# Changing a minibinder against a response regulator receiver domain

The target was a response regulator receiver domain-containing protein from Cyclobacteriaceae: MWQLKDNYKHMKVFLIDDQKITNVLNRKYLSMIREDLEIFDFDDPELAMAALETERPELIFLDLNMPIVSGWDILTFMRKRKIEIPVIILTSSNSLQDREKANLFHNVFSFQLKPLTKNGFNDLLQGYYLLDDSSTARKKTG

The starting design was an 80-residue minibinder: DEEAVAEEFRRLLEQFPGSDPRAARRAVERFARAVRRFIKRFGKKMKNKEARRRFRRRFMRFAFRFLFRLNRRIREAEQQ

Modelled complex:
Amino acid sequence: MWQLKDNYKHMKVFLIDDQKITNVLNRKYLSMIREDLEIFDFDDPELAMAALETERPELIFLDLNMPIVSGWDILTFMRKRKIEIPVIILTSSNSLQDREKANLFHNVFSFQLKPLTKNGFNDLLQGYYLLDDSSTARKKTG
Amino acid sequence: DEEAVAEEFRRLLEQFPGSDPRAARRAVERFARAVRRFIKRFGKKMKNKEARRRFRRRFMRFAFRFLFRLNRRIREAEQQ
């Protein structure tokens, strides 16, 4: 029995949006950009929150306007649990109040309007990829 | 002060793009390496874990937002 000993990182990405069609489109774009992404999509925010405690994604795309459990509730949950994974808000809301509120969450790295184009996903992933090569970025202390 | 250093790096990169997208993309890669080195070196000067974590989080957030805007500008210039 052989296994690859190289710890070739499959970058884990969460897509959290209650609209299934949005998750399908965004998964397609992400897969076209990088074949080695491990993409988890969630149309149920409670399942997403449970998975955040076990899967440890490296990047999250998060819709704000979801019924019952909103994206704000997920951000508050992450803050209370000290889950500092980078979040890209991807939402239909472009209100100034929502942008200001999002900046109060230190792990929100960007606020984007959906639909995000393939180029938009690429620009965001290139920024993350360029910075992820730091050996100190993923210390296993938590 | 970490914000002053980050602003200085941002200004240097804004002078780069010019008319050559390949040179601009190489400059982006050099900037990202400089950011990673800066975080490592400056983090060692912080006296406690919480200050180090807060510094790293804020600087990474700024660096990410800056790189996103720069990559977009380079891509748009390439399409002209």

The binder's second and third helices lay against a hydrophobic patch formed by the target's Phe109, Leu124, Tyr128, Leu130 and Leu131. Around it, binder arginines reached the target's Glu84, Asp123 and Asp133, and a stretch running from Asn103 to Phe109.

All structures and binding outcomes here were computed, not measured. Each candidate carried one change to the parent, meaning the best design up to that point.

## Candidate 1: R65Q

Binder Arg65, in helix 3, hydrogen-bonded to target Asn103 and the backbone of Val108 and Phe109, and packed against Phe109. The complex bearing R65Q was predicted to be about as tight as the parent's. Glutamine kept only the bond to the Phe109 backbone, which suggests that the arginine's other contacts added little. The parent was retained.

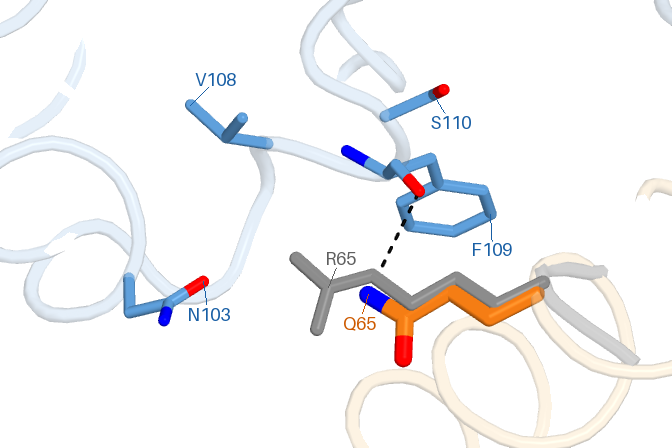
R65Q near target Asn103, Val108 and Phe109, with the old side chain gray, the new one orange and target residues blue. Dashes in these pictures mark polar contacts in a single prediction; the text goes by what most predictions agree on, which may be fewer bonds.

## Candidate 2: R36E

Binder Arg36, in helix 2, formed a salt bridge with target Asp133, hydrogen-bonded to the Leu130 backbone and packed against Leu131 and Asp133. Under R36E, predicted affinity went down, and the change was dropped. The binder could not be placed reliably, but a plausible cause was repulsion between the new carboxylate and the target's Asp132 and Asp133.

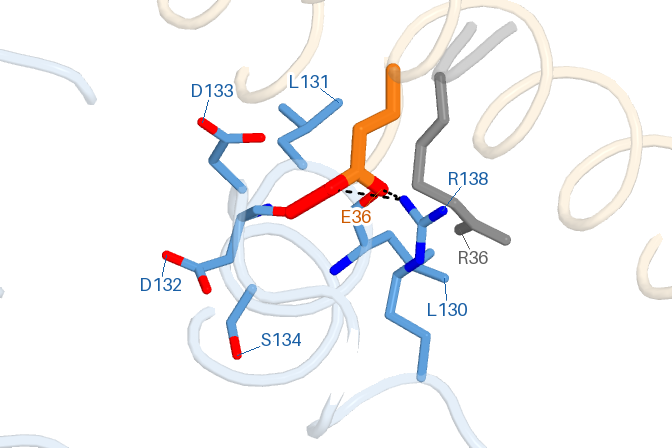
R36E beside target Leu130, Leu131, Asp132 and Asp133.

## Candidate 3: R61E

Binder Arg61, in helix 3, hydrogen-bonded to target Asn103 and the backbone of Asn103 and Val108, while resting on Phe109. With R61E made, binding was expected to be poorer, so the parent stayed. No dependable pose emerged. Backbone carbonyl oxygens carry partial negative charge and accept hydrogen bonds, so glutamate probably made an unsuitable partner for them.

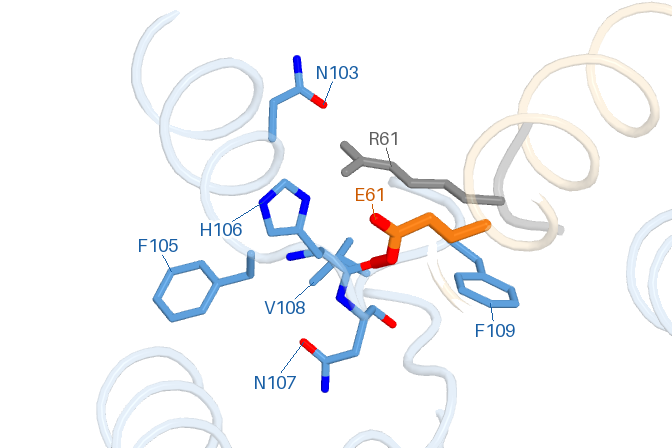
R61E with target Asn103, Val108 and Phe109.

## Candidate 4: F64I

Binder Phe64, in helix 3, sat amid the hydrophobic patch, touching target Phe109, Leu124, Gly127 and Tyr128. F64I left a weaker predicted binder and was not kept. Its placement was uncertain. Isoleucine is also hydrophobic, but shorter and branched near the backbone, so it likely could not fill the space occupied by a flat ring.

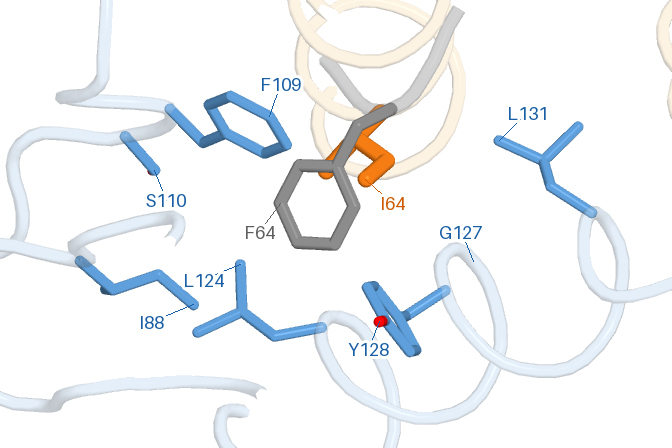
F64I among target Phe109, Leu124, Gly127 and Tyr128.

## Candidate 5: R61S

R61S put a small polar residue in place of the binder arginine that bonded to target Asn103 and Val108. The modelled complex was looser than the parent's, and the change was discarded. There was no trustworthy pose to inspect. Serine can donate a hydrogen bond, but it was presumably too short to reach, and it lacks a charge.

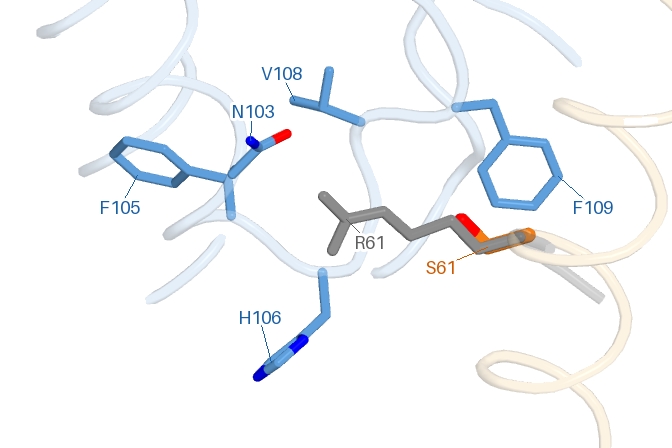
R61S facing target Asn103, Val108 and Phe109.

## Candidate 6: R61M

R61M gave the binder a long, uncharged side chain where arginine had bonded to the target's backbone and packed on Phe109. Computed affinity fell, and the parent stood. Again the pose was unresolved. Methionine preserves much of arginine's reach, so length alone seemed insufficient without a positive, hydrogen-bond-donating tip.

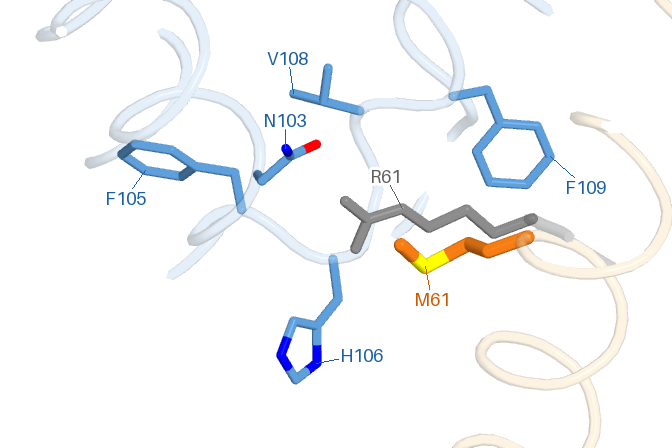
R61M laid onto the parent's pose, near target Asn103, Val108 and Phe109.

## Candidate 7: R36H

R36H replaced the binder arginine that paired with target Asp133 and touched Leu130 and Leu131. Binding was predicted to be comparable, and the parent was unchanged. Histidine hydrogen-bonded to the backbone of Leu130 and Leu131 and packed against Leu131 and Asp132. The salt bridge thus appeared dispensable, pointing to the added negative charge as glutamate's problem.

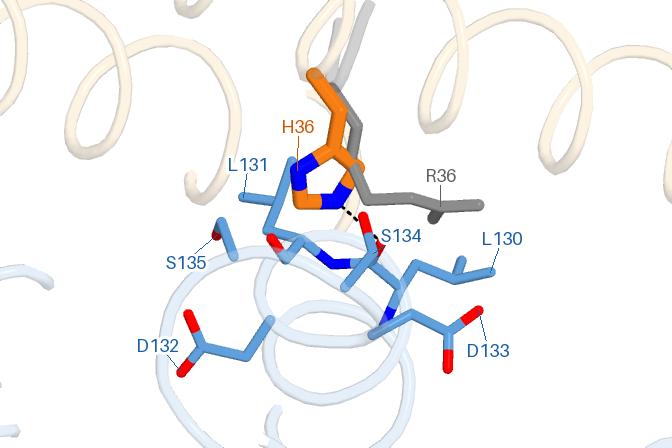
R36H beside target Leu130, Leu131, Asp132 and Asp133.

## Candidate 8: N71I

Binder Asn71, in helix 3, only grazed target Asp123, Gln126, Gly127 and Leu130. N71I made the design a far stronger binder in the predictions, and it became the parent.

Isoleucine packed against target Trp2, Asp123 and Gln126. The binder's Arg25 and Val28 also gained contact with Trp2, bringing the target's N-terminus into the interface. The likely explanation is that a poorly engaged polar group gave way to a hydrophobic surface against which the tryptophan could settle.

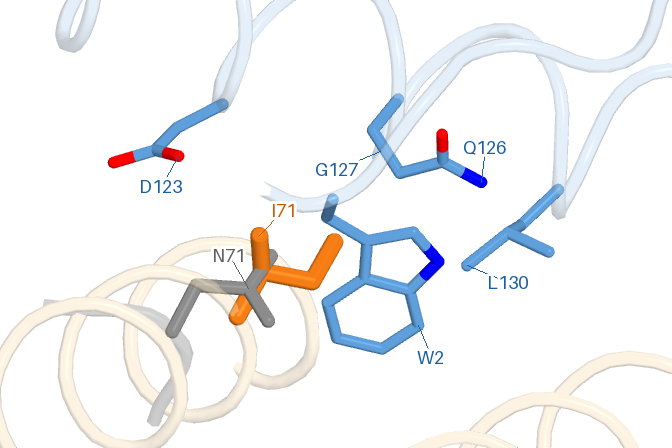
N71I with target Trp2, Asp123 and Gln126.

## Candidate 9: R36L

In the new parent, which carried N71I, binder Arg36 still bonded to the target's Leu130 backbone and Asp133. The complex bearing R36L was predicted to be about as tight, and the change was not adopted. Leucine packed against Leu131 and Asp133 with neither polar interaction. Like histidine, it suggested that covering Leu131 without adding negative charge was enough.

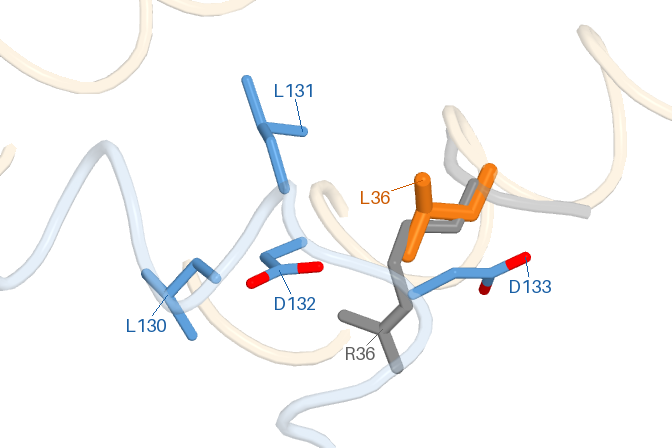
R36L against target Leu130, Leu131 and Asp133.

## Candidate 10: R65Q

R65Q was made again, now alongside Ile71, removing the binder arginine that bonded to target Asn103, Val108 and Phe109. Predicted affinity held steady, as did the parent. Glutamine merely brushed Val108 and Phe109, and binder Arg36 stopped packing on target Asp133. Across both backgrounds, Arg65 seemed less important than its many contacts implied.

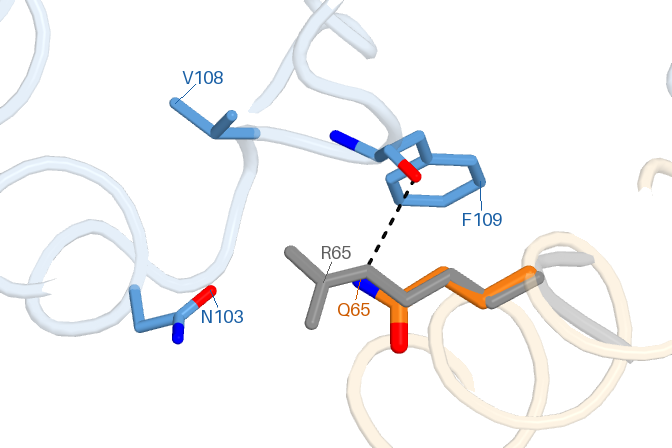
R65Q near target Asn103, Val108 and Phe109.

## Candidate 11: R57S

Binder Arg57, in helix 3, formed a salt bridge with target Glu84 and packed against Glu84 and His106. With R57S, binding was expected to be comparable, and the arginine stayed. Serine made only glancing contact with Glu84, His106 and Phe109, and binder Arg65 came away from Phe109. The bridge was apparently worth little, as is common where water competes for the charges.

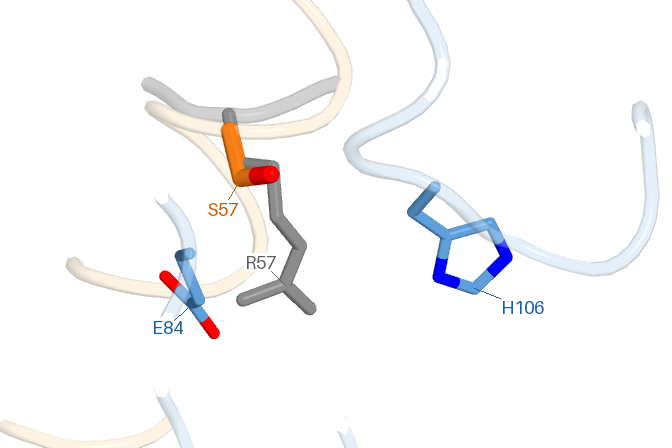
R57S opposite target Glu84 and His106.

## Candidate 12: I71A

Binder Ile71 packed against target Trp2, Asp123 and Gln126. I71A left the design a weaker predicted binder, so isoleucine was retained.

Alanine scarcely reached those residues. Binder Arg36 also lost its hold on target Leu130, Leu131 and Asp133 and met Ser134, while binder Leu67 and Arg72 gained contacts with Leu130 and Asp123, respectively. Together with the asparagine result, this suggested that position 71 needed hydrophobic bulk.

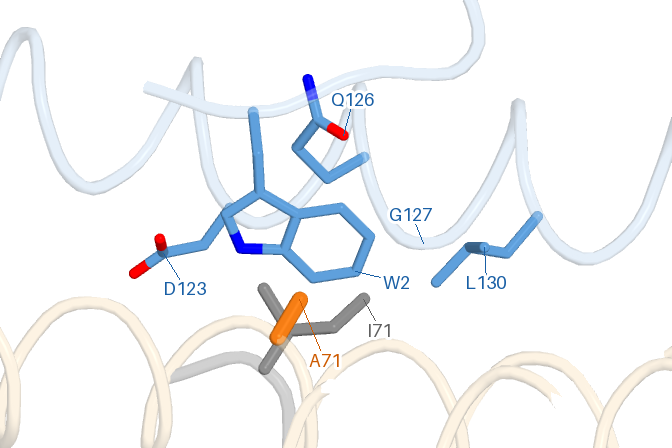
I71A with target Trp2, Asp123 and Gln126.

## Candidate 13: R25Y

Binder Arg25, in helix 2, lay against target Trp2. The complex bearing R25Y was modelled as looser than the parent's, and the change was set aside. Tyrosine packed on target Met1 instead. Elsewhere, binder Arg36 lost its salt bridge and Arg65 its packing on target Phe109. Since those interactions had looked expendable, lost contact with Trp2 was the likelier cause.

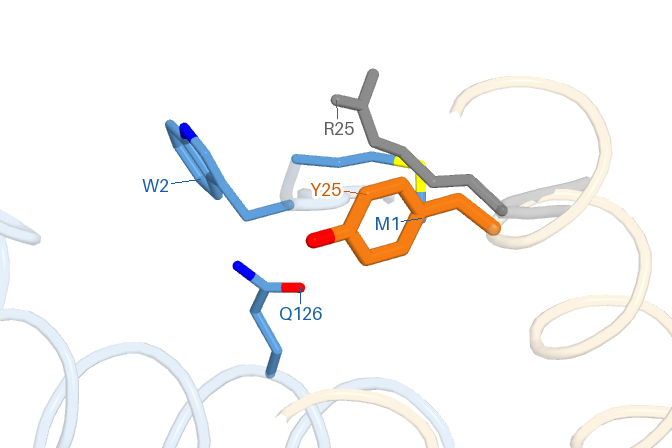
R25Y near target Met1, Trp2 and Gln126.

## Candidate 14: V28L

Binder Val28, in helix 2, also touched target Trp2. Under V28L, computed affinity stayed level, and valine remained. Leucine packed on target Leu130 instead, as binder Ile71 now did too, while binder Arg36 no longer packed on Asp133. One hydrophobic contact seems to have been traded for another.

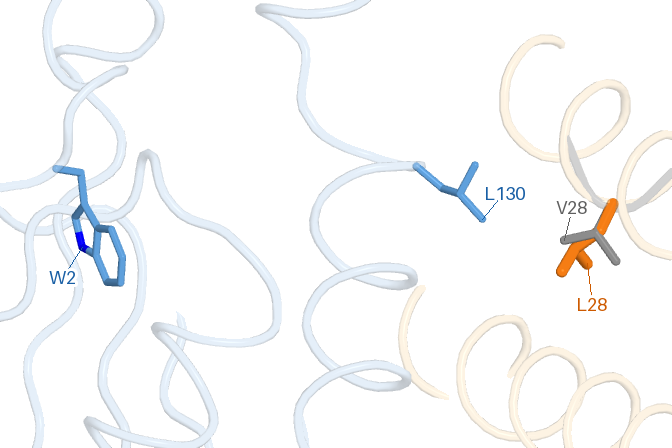
V28L with target Trp2 and Leu130.

## Candidate 15: R61K

In this parent, binder Arg61 hydrogen-bonded to target Asn103 and the backbone of Asn103, Phe105 and Val108, and packed on Asn103, His106 and Phe109. With R61K, predicted binding was comparable, and the parent was kept. Lysine preserved all three backbone bonds and the packing on His106 and Phe109. Set against glutamate, serine and methionine, it suggested that this site needed a long, positively charged donor.

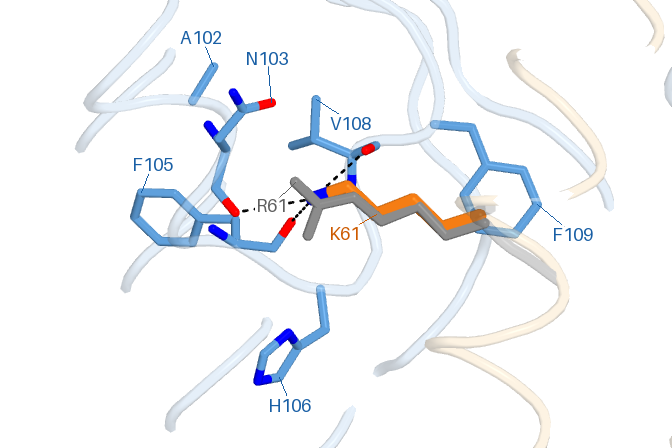
R61K among target Asn103, Phe105, His106, Val108 and Phe109.

## Candidate 16: R58H

Binder Arg58, in helix 3, made only faint contact with target His106. R58H left an equally good binder by prediction and was not carried forward. Histidine had no consistent contact with the target, so there was probably little to lose at this position in this parent.

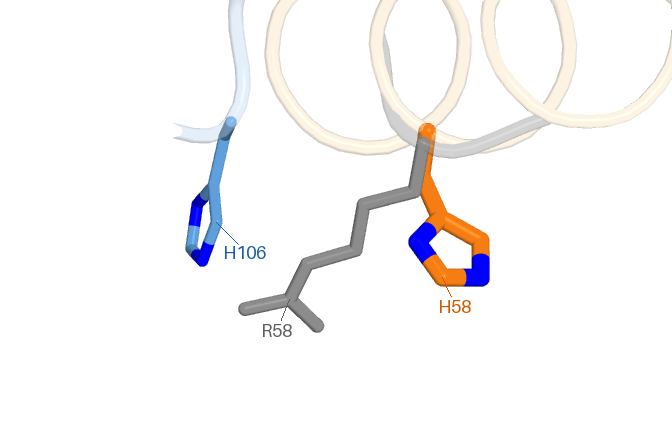
R58H near target His106.

## Candidate 17: R57L

R57L replaced the binder arginine that paired with target Glu84 and lay against His106. The resulting complex was predicted to be tighter, and this candidate became the parent.

Leucine packed against target Glu84, Asn107 and Phe109. Binder Glu50 gained a salt bridge with target Lys82, and binder Arg58 now packed on and hydrogen-bonded to His106. Because serine had removed the same charge without benefit, the gain probably came from leucine's nonpolar packing and the accompanying adjustments.

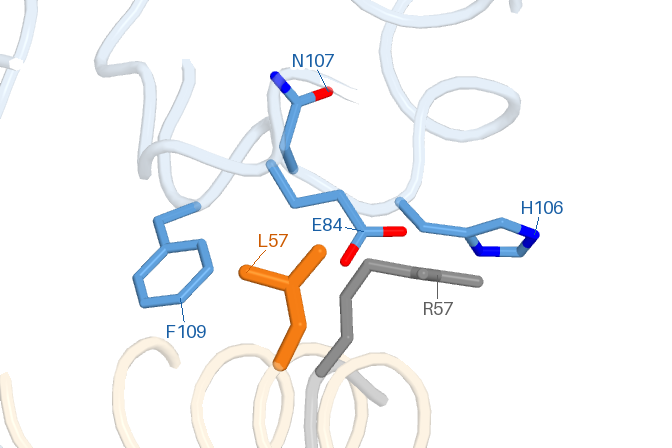
R57L with target Glu84, His106, Asn107 and Phe109.

## Candidate 18: A23G

Binder Ala23, in helix 2, had no lasting contact with the target. Under A23G, made on the parent carrying N71I and R57L, predicted affinity held steady. Glycine made no regular contact either, consistent with a position outside the interface. The change was not kept.

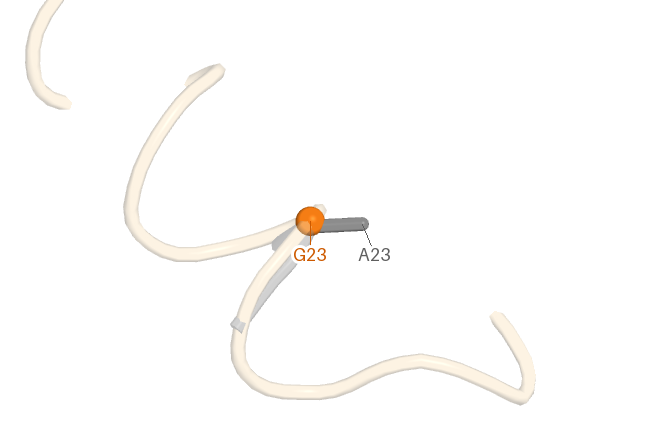
A23G, with no target residue close enough to be drawn.

## Candidate 19: A32N

Binder Ala32, in helix 2, packed against target Leu130. With A32N, binding was expected to be far poorer, and the parent stood.

Asparagine touched target Ser134 instead. Binder Arg36 also moved to Ser134, losing Leu130, Leu131 and Asp133, although binder Arg61 gained contacts with Asn103 and Phe105. A larger polar side chain probably could not fit against Leu130 and disturbed how helix 2 sat on the target.

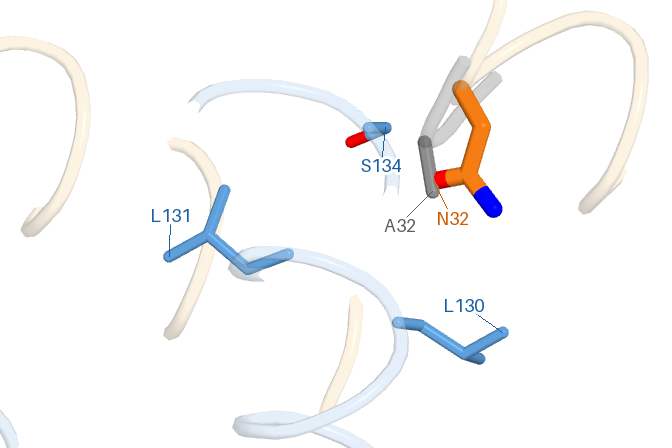
A32N near target Leu130, Leu131 and Ser134.

## The final design

The best design was candidate 17, which combined N71I and R57L: DEEAVAEEFRRLLEQFPGSDPRAARRAVERFARAVRRFIKRFGKKMKNKEARRRFRLRFMRFAFRFLFRLIRRIREAEQQ

It was predicted to bind far better than the starting design, and its interface was modelled with confidence.

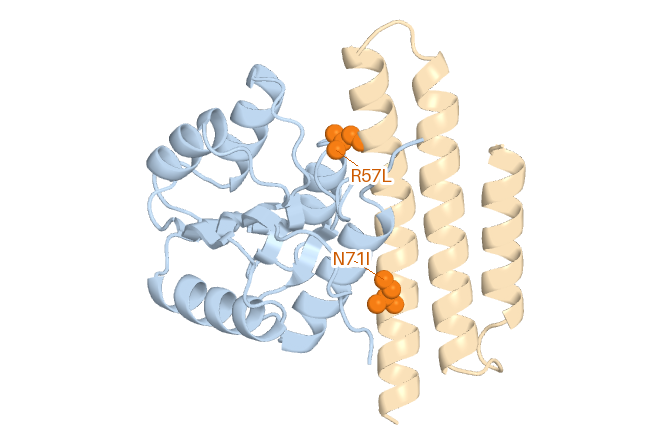
The final complex, with the target pale blue, the binder pale orange and the side chains that differ from the start as orange spheres.

## What this target wants from a binder

The predictions favored a hydrophobic center extended at both ends. Binder position 64 did better with phenylalanine than isoleucine against target Phe109, Leu124, Gly127 and Tyr128. Binder Val35, Met60, Ala63, Leu67 and Phe68 surrounded it, though none was varied. At one end, position 71 favored a bulky hydrophobic residue against target Trp2, supported by binder Arg25 and an aliphatic residue at 28. At the other, position 57 favored leucine beside target Asn107 and Phe109.

Among the polar contacts tested, the clearest preference was for arginine or lysine at binder position 61, donating hydrogen bonds to the target backbone between Asn103 and Val108. Position 32 favored small, nonpolar alanine against target Leu130. Positions 36 and 65 were more forgiving, and the salt bridges made by Arg36 and Arg57 appeared dispensable.

The predictions argued against acidic residues at binder positions 36 and 61, uncharged residues at 61, a smaller branched residue at 64, alanine or asparagine at 71, tyrosine at 25 and, especially, asparagine at 32.